# A minibinder on the surface of dUTP diphosphatase

On dUTP diphosphatase, the binder covered a stretch of strands bearing aromatic and aliphatic side chains, along with the loops on either side. It was a 72-residue minibinder, with two helices joined by a loop.

Target sequence: MRIRYVKTRDVKDPSYGTKGSAGIDFFVPNDLDSFTVYPGNSILIPSGIKVELPDETALIAFNKSGVCTKQFLQVGACVVDSDYRGEIHLHVFNYSNQIQHVNKGQKLVQFLLLPYHQATLIPLLDADFSTTERGEGGFGSTGL

Starting binder: SEAREAIIRAFQAHGRRADAFKRKIEALLARAREEQGGDDGYLSSEEVREILREYLQLQAETERLMELFRAN

Folding the sequences together gives this model.
């Protein structure tokens, strides 16, 4: 399974942190100034990365342990669908009582590549179906 | 405040749950690779569905804690 990517900013290539890790580390671009994150605020940082995911896969965002535990920055959920061609954004929330900083070049968020199935959608005539529209949202925000 | 400190501790516990969940996914992927001959590990559609459901629950808890934090 392969992920093809392009860099649109001066940024370190996404990479796996350790052997056996399923998390792909993403970095803050070097062409951006450091960010100040006030208590109770979220920020969205452009990653400088666009991806071509395999069909029937998605990237899902997770905390980097040290970022979460030492900087009190909680990742916002992000699902990157296989048809998204935009720039991936890194979302964090400061849940401490102190100003936190996100520095250029910092390893900030990781993503797991998750295979999933798309269902075949089969339309029916109204006479053949008891229509129940399910109000379930799909995955969280797509593409920001 | 005591409310704010409790919310911070709840975020910390939430972060530990998210990390444990990520490790569960990693274990599932590693087992799938072993069962499938050491190539890319594919999860069953049932496993993927359960993972995504749990991920959405974690996101809902994140949003709840953010709202509590901002309110206090």
């Amino acid at each position: 399974m392969r992920i093809r990517y392009v860099k649109t900013r001066d940024v370190k290539d996404p990479s796996y942190g350790t052997k056996g890790s399923a998390g792909i580390d993403f970095f803050v671009p070097n062409d951006l100034d450091s960010f100040t994150v006030y208590p109770g605020n979220s920020i969205l940082i452009p990653s400088g990365i666009k991806v071509e995911l395999p069909d029937e896969t998605a990237l899902i965002a997770f905390n980097k342990s040290g970022v979460c535990t030492k900087q009190f920055l909680q990742v916002g959920a992000c699902v990157v669908d296989s048809d998204y061609r935009g720039e991936i954004h890194l979302h964090v929330f400061n849940y401490s009582n102190q100003i936190q900083h996100v520095n250029k070049g910092q390893k900030l968020v990781q993503f797991l590549l998750l295979p999933y199935h798309q269902a075949t959608l089969i339309p029916l005539l109204d006479a053949d179906f008891s229509t129940t529209e399910r109000g379930e949202g799909g995955f969280g925000s797509t593409g920001l | 405040s005591e409310a704010r400190e409790a919310i911070i501790r709840a975020f910390q516990a939430h972060g530990r749950r998210a990390d444990a969940f990520k490790r569960k996914i990693e274990a599932l992927l590693a087992r799938a690779r072993e069962e499938q001959g050491g190539d890319d590990g594919y999860l069953s559609s049932e496993e993927v569905r359960e993972i995504l459901r749990e991920y959405l629950q974690l996101q809902a808890e994140t949003e709840r804690l953010m709202e509590l934090f901002r309110a206090n």

All structures were computer models, and all binding effects were predicted from them rather than measured.

The middle of the helical pair lay over target Ile60, Phe62 and Leu112. The binder's ends reached target Phe93 and Tyr95, while its loop lay near target Met1 and Pro115. Each variant was made from the running best, initially the starting binder, and combined several substitutions, so no outcome could be assigned to one alone.

## The helical face

Tyrosine in place of Lys22, phenylalanine in place of both Tyr55 and Leu56, and tryptophan in place of Met66 were expected to weaken binding greatly. The variant could not be placed reliably on the target. Binder Tyr55 had hydrogen-bonded to the backbone of target Ala61 and Cys78, so losing its hydroxyl may have contributed, as may the added bulk elsewhere.

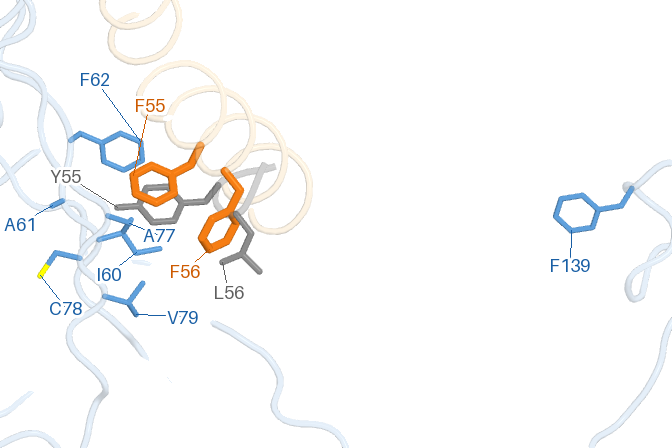
Phenylalanine in place of binder Tyr55 and Leu56 near target Ala61, Phe62 and Cys78, with old side chains gray, new ones orange and target residues blue. Here and below, any dashes link polar atoms that lie close in one sampled model; the text goes by what most predictions agree on, which may be fewer bonds.

With asparagine in place of Gln12, glycine in place of Phe21 and arginine in place of Lys22, the modelled binder fell far behind the running best. Asn12 hydrogen-bonded to target Tyr95, but Gly21 lost target Phe62, Arg22 lost target Gln110, and the bonds to target Asn97 disappeared. Glycine removed an aromatic contact and may also have loosened the first helix.

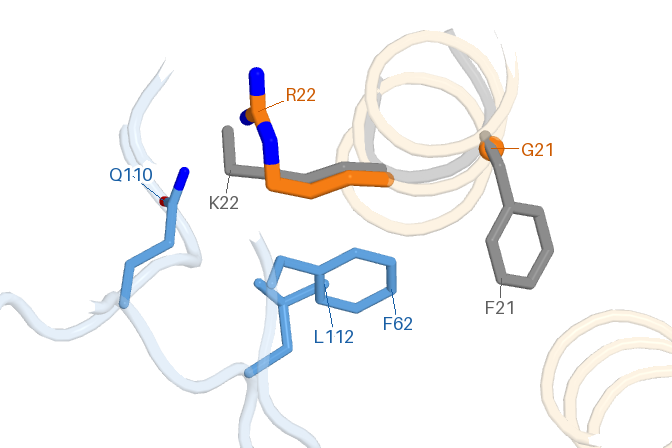
Arginine in place of binder Lys22 and glycine in place of Phe21, near target Phe62, Gln110 and Leu112.

Methionine in place of Ala18, valine in place of Ile25, isoleucine in place of Glu47 and lysine in place of Met66 gave a predicted affinity that was roughly conserved. Val25 kept target Leu112 but lost Phe62, while Lys66 still lay against target Phe93, presumably through its hydrocarbon stem. Met18 only grazed the surface and Ile47 made no lasting contact. These substitutions were not kept.

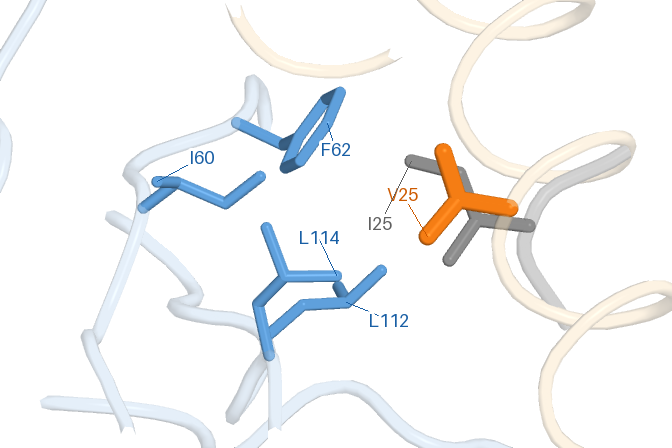
Valine in place of binder Ile25, near target Phe62 and Leu112.

Where the binder had leucine in place of Ile8, glutamate in place of Asp40 and leucine in place of Arg70, its computed affinity fell. Ile8 had nestled among target Phe72, Tyr95 and Ser96, whereas the differently branched leucine met only Tyr95. The other substitutions gave up hydrogen bonds to target Met1, Gly40 and Ser42.

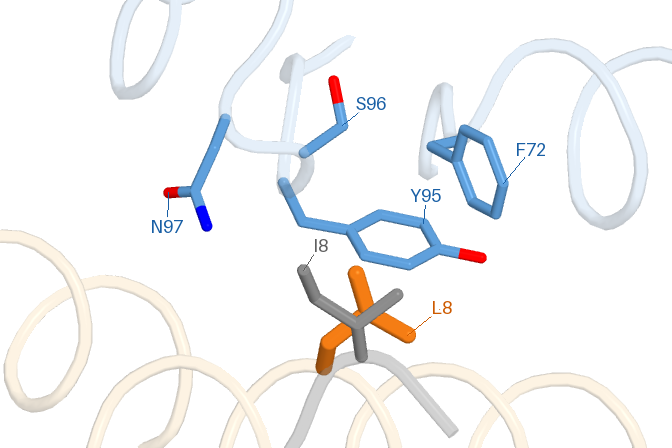
Leucine in place of binder Ile8, near target Phe72, Tyr95 and Ser96.

The prediction for threonine in place of Glu26, tyrosine in place of Leu43 and glutamate in place of Met66 was a loss in affinity. Thr26 still touched target Ala22 but no longer bonded to its backbone, and binder Glu5 released target Asn97. Tyr43 rested on target Pro115 and Glu66 stayed on target Phe93, apparently without compensating.

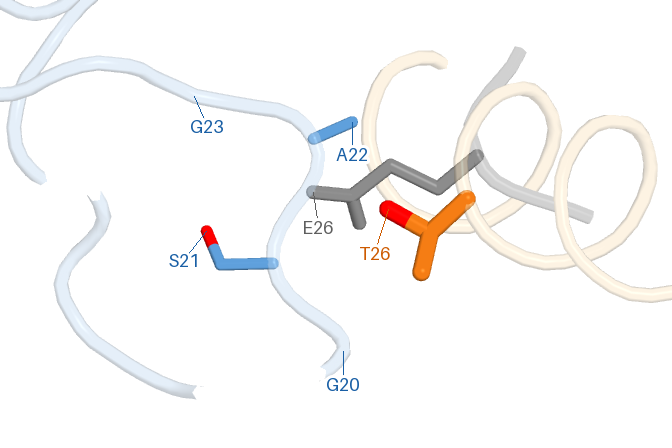
Threonine in place of binder Glu26, near target Ser21 and Ala22.

When the binder received threonine in place of Arg4, serine in place of Phe11 and glutamine in place of Thr62, binding was predicted to weaken sharply. No dependable complex emerged. Arg4 had bonded to target Asn97 and Thr62 had touched target Gln74. Phe11 had covered target Gln74, Phe93 and Tyr95, a patch probably too broad for a small, polar serine.

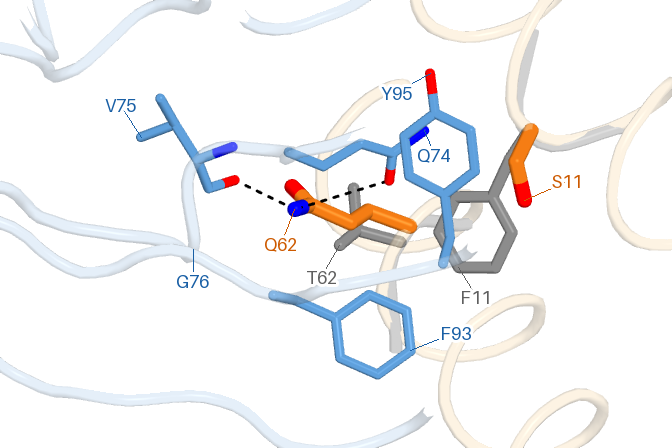
Glutamine in place of binder Thr62 and serine in place of Phe11, near target Gln74, Phe93 and Tyr95.

Tryptophan in place of Phe21, serine in place of Glu26 and leucine in place of both Met66 and Phe69 were expected to weaken binding severely. The binder's position became uncertain. Phe69 had spanned target Pro39, Gly40, Phe93, Tyr95 and Ser96, and leucine may have been a poor stand-in for its flat ring.

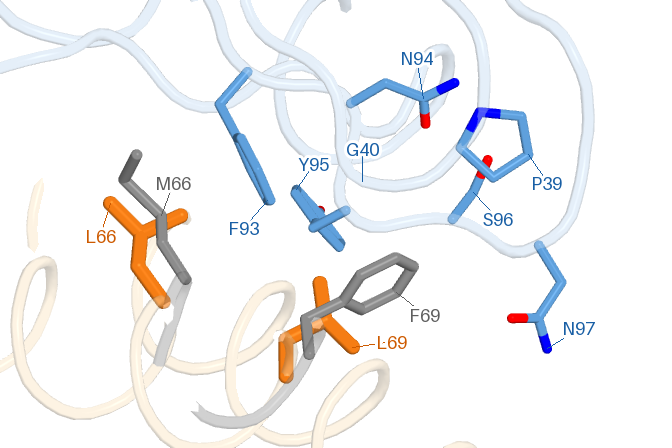
Leucine in place of binder Phe69 and Met66, near target Pro39, Phe93 and Tyr95.

## The connecting loop and central strands

With glutamine in place of Ala18, arginine in place of Tyr42 and proline in place of Ser45, the binder was predicted to outbind the running best. Tyr42 had leaned on target Met1, whereas Arg42 hydrogen-bonded to the backbone of target Glu56 and Tyr116 and lay along Pro115 and His117. Arginine's long reach and hydrogen-bond donors suit backbone carbonyls. From previously marginal positions, Gln18 bonded to target Gln74 and Pro45 settled against target His117. This variant became the running best.

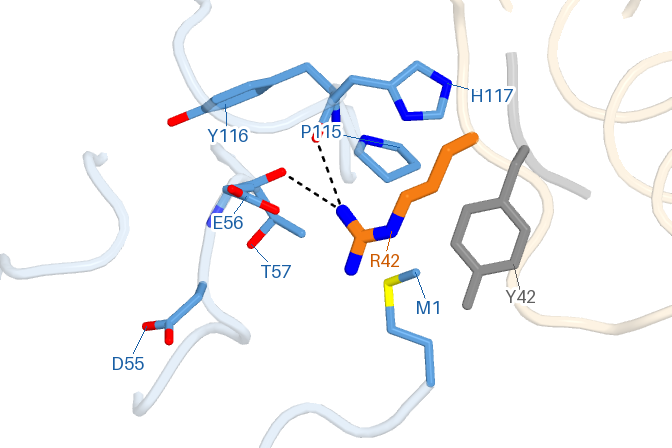
Arginine in place of binder Tyr42, near target Met1, Glu56 and Tyr116.

Lysine in place of Arg4, proline in place of Leu43 and arginine in place of Pro45 left the computed affinity about the same. Lys4 lost the bond to target Asn97. Pro43, lacking an amide hydrogen, exchanged a backbone bond to target Pro115 for simple packing, and Arg45 kept contact with target His117. The contacts did not explain why the losses cost so little, and the running best stood.

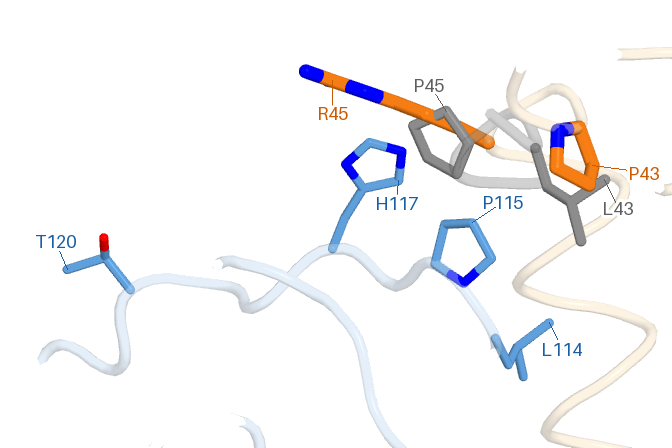
Proline in place of binder Leu43 and arginine in place of Pro45, near target Pro115 and His117.

Where the binder had valine in place of Ile7, asparagine in place of His14 and tyrosine in place of both Arg42 and Leu56, predicted affinity declined. Val7 and Asn14 remained peripheral, and Tyr56 reached target Val79. Tyr42 made broad contact but lacked arginine's bonds to the target backbone, which may have outweighed gains elsewhere.

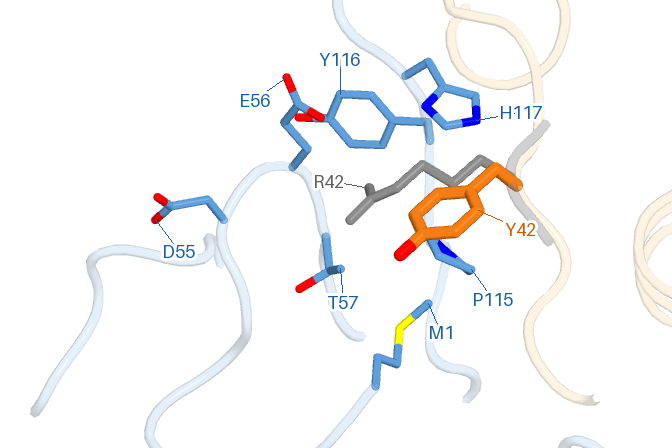
Tyrosine in place of binder Arg42, near target Met1, Glu56 and Tyr116.

For lysine in place of Arg4, arginine in place of Ile8, methionine in place of Arg42 and phenylalanine in place of Tyr55, the prediction was a large loss in affinity. The binder shifted, Lys4 and Met42 disengaged, and Arg8 bonded to target Tyr95 but left Phe72. Phe55 retained only target Ile60 and Val79, again suggesting that the hydroxyl had helped seat the ring.

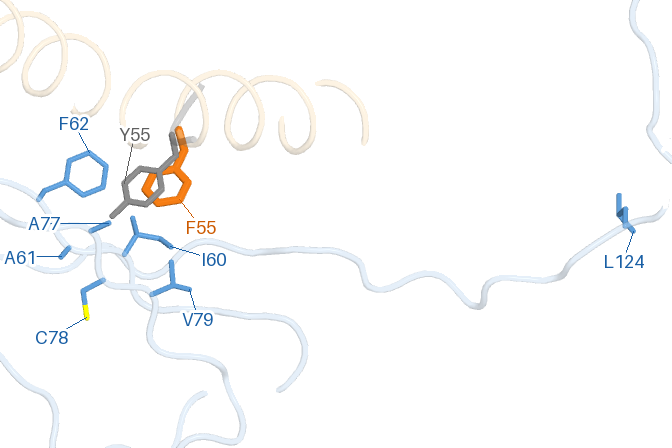
Phenylalanine in place of binder Tyr55, near target Ile60, Ala61, Cys78 and Val79.

## The first helix and its neighbors

When the binder received lysine in place of Gln18, serine in place of Ile25, tyrosine in place of Glu26 and histidine in place of Arg42, modelled binding weakened greatly. No trustworthy arrangement was found. Gln18, Glu26 and Arg42 had all hydrogen-bonded to the target, and serine probably could not cover target Phe62 and Leu112 as Ile25 had.

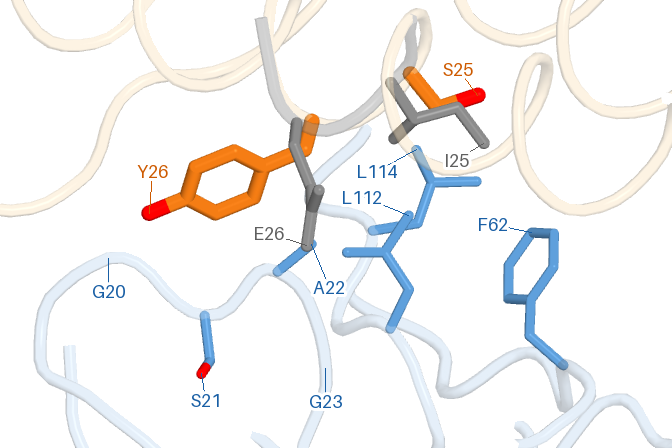
Tyrosine in place of binder Glu26 and serine in place of Ile25, near target Ala22, Phe62 and Leu112.

Histidine in place of Arg4, glutamate in place of Asp19, leucine in place of Lys22 and asparagine in place of Glu26 were expected to weaken binding. In a shifted complex, Glu19 gained a bond to target Ser65, but His4 lost target Asn97 and Asn26 lost target Ser21. Leu22, shorter than lysine, kept target Leu112 without reaching Phe62 or Gln110.

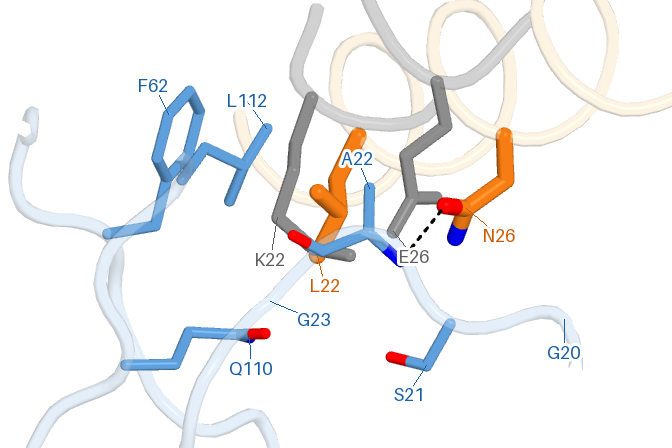
Asparagine in place of binder Glu26 and leucine in place of Lys22, near target Ala22, Gln110 and Leu112.

With leucine in place of both Gln12 and Glu26, aspartate in place of Arg23 and phenylalanine in place of Val48, the modelled binder outperformed the running best. Leu12 turned a glancing contact into packing against target Thr69, Phe72 and Tyr95. Leu26 gave up hydrogen bonds but bridged target Ala22 and Leu112, while Phe48 covered target Leu114 as well as Tyr116. Position 23 remained out of contact. Greater hydrophobic burial plausibly explained the gain, and all four substitutions were carried forward.

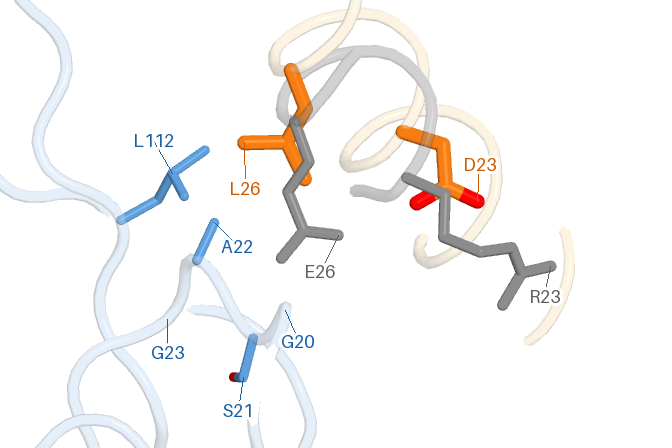
Leucine in place of binder Glu26 and aspartate in place of Arg23, near target Ala22 and Leu112.

## The two ends of the interface

Methionine in place of Phe11, glutamate in place of Lys22, aspartate in place of Arg42 and glutamine in place of Leu43 gave a badly compromised predicted affinity. Met11 and Glu22 kept their predecessors' partners, but Asp42 and Gln43 came away from the target, implicating the loop. Aspartate is short, cannot donate arginine's hydrogen bonds, and may have been repelled by target Glu56.

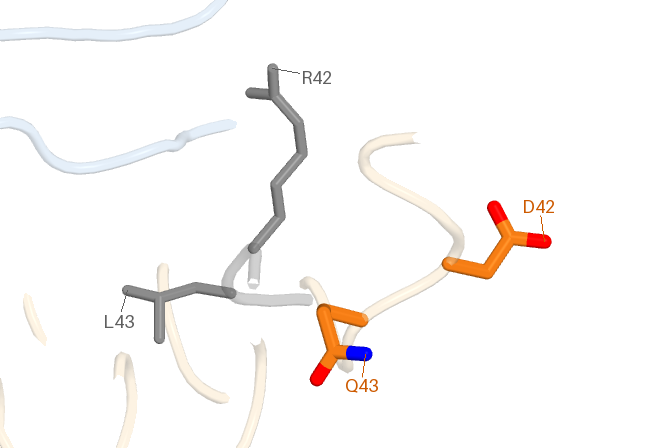
Aspartate in place of binder Arg42 and glutamine in place of Leu43, with the old binder overlaid on the new pose and no target residue near enough to draw.

Where the binder had histidine in place of Gln18, tyrosine in place of Arg42, isoleucine in place of Gln59 and glutamine in place of Arg70, computed affinity dropped steeply. His18 and Gln70 preserved the bonds to target Gln74 and Gly40, respectively. Tyr42 and Ile59 kept their packing but lost the bonds to the backbone of target Glu56, Tyr116 and Ala77, suggesting that packing alone was insufficient there.

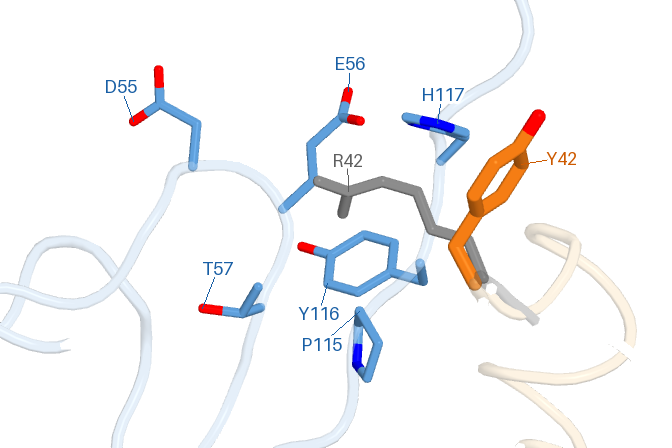
Tyrosine in place of binder Arg42, near target Glu56, Pro115, Tyr116 and His117.

The prediction for tyrosine in place of Ile8, lysine in place of Phe11 and threonine in place of Leu43 was a heavy loss in affinity. How this variant sat remained unresolved. It put bulk and charge where Ile8 and Phe11 had fitted around target Tyr95, and shortened the side chain that had met target Leu114 and Tyr116. Either disturbance could have contributed.

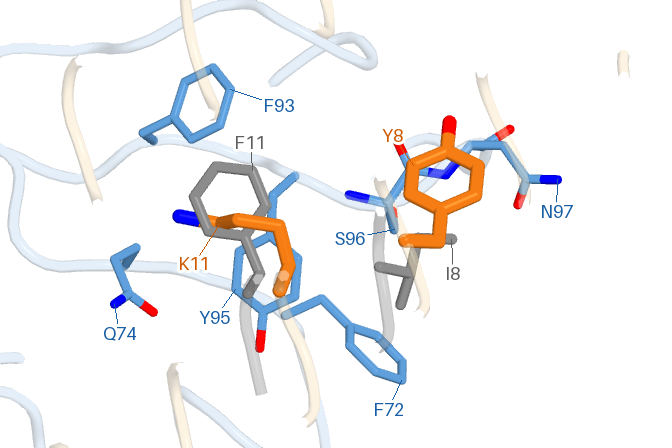
Tyrosine in place of binder Ile8 and lysine in place of Phe11, near target Phe72, Phe93 and Tyr95.

When the binder received tryptophan in place of Phe21, alanine in place of Thr62 and methionine in place of Arg70, binding was predicted to become much weaker. Ala62 still touched target Gln74, but Met70 lost the bond to target Gly40. Trp21, perhaps too large for its site, left target Phe62, and binder Gln18 abandoned target Gln74 for Phe62 and Asn63.

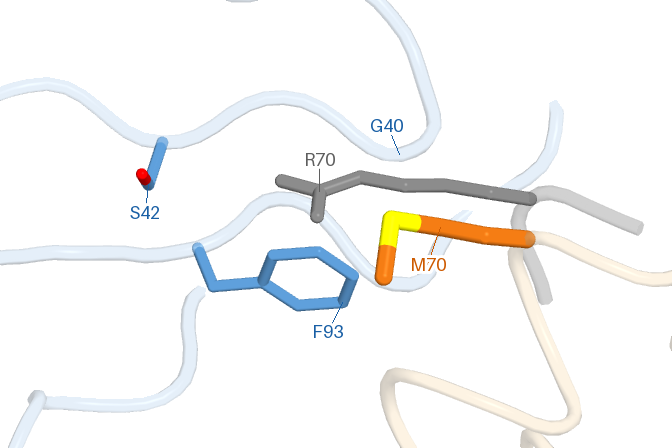
Methionine in place of binder Arg70, near target Gly40, Ser42 and Phe93.

## The interface as a whole

The best design carried Gln18, Arg42 and Pro45 from one variant and Leu12, Asp23, Leu26 and Phe48 from another. It was predicted to bind far better than the starting binder, with a confidently modelled interface.

Best sequence: SEAREAIIRAFLAHGRRQDAFKDKILALLARAREEQGGDDGRLSPEEFREILREYLQLQAETERLMELFRAN

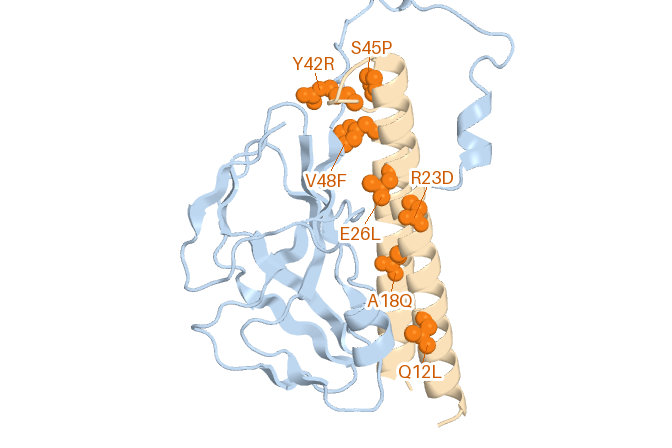
The whole final complex, with the target pale blue, the binder pale orange and side chains that differ from the start as orange spheres.

The predictions favored hydrophobic coverage along the whole site. Binder Ile8, Phe11, Leu12 and Phe69 surrounded target Tyr95; binder Phe21, Ile25 and Leu26 covered target Phe62 and Leu112; and binder Leu43 and Phe48 met target Leu114 and Tyr116. They also favored side chains that hydrogen-bonded to the target backbone, notably arginine at binder position 42 and tyrosine at 55, supported by Gln59 and Arg70. Binder Gln18 and Lys22 supplied polar partners for target Gln74 and Gln110.

Variants fared poorly in the predictions when they replaced binder Arg42, removed the Tyr55 hydroxyl, made position 11 polar, or put glycine or tryptophan at 21, although none of these changes was tested alone. Valine at 25, proline at 43, arginine at 45 and lysine at 66 appeared tolerable. Overall, the models preferred well-fitted nonpolar side chains over the target's hydrophobic patches and hydrogen-bond donors within reach of its exposed backbone.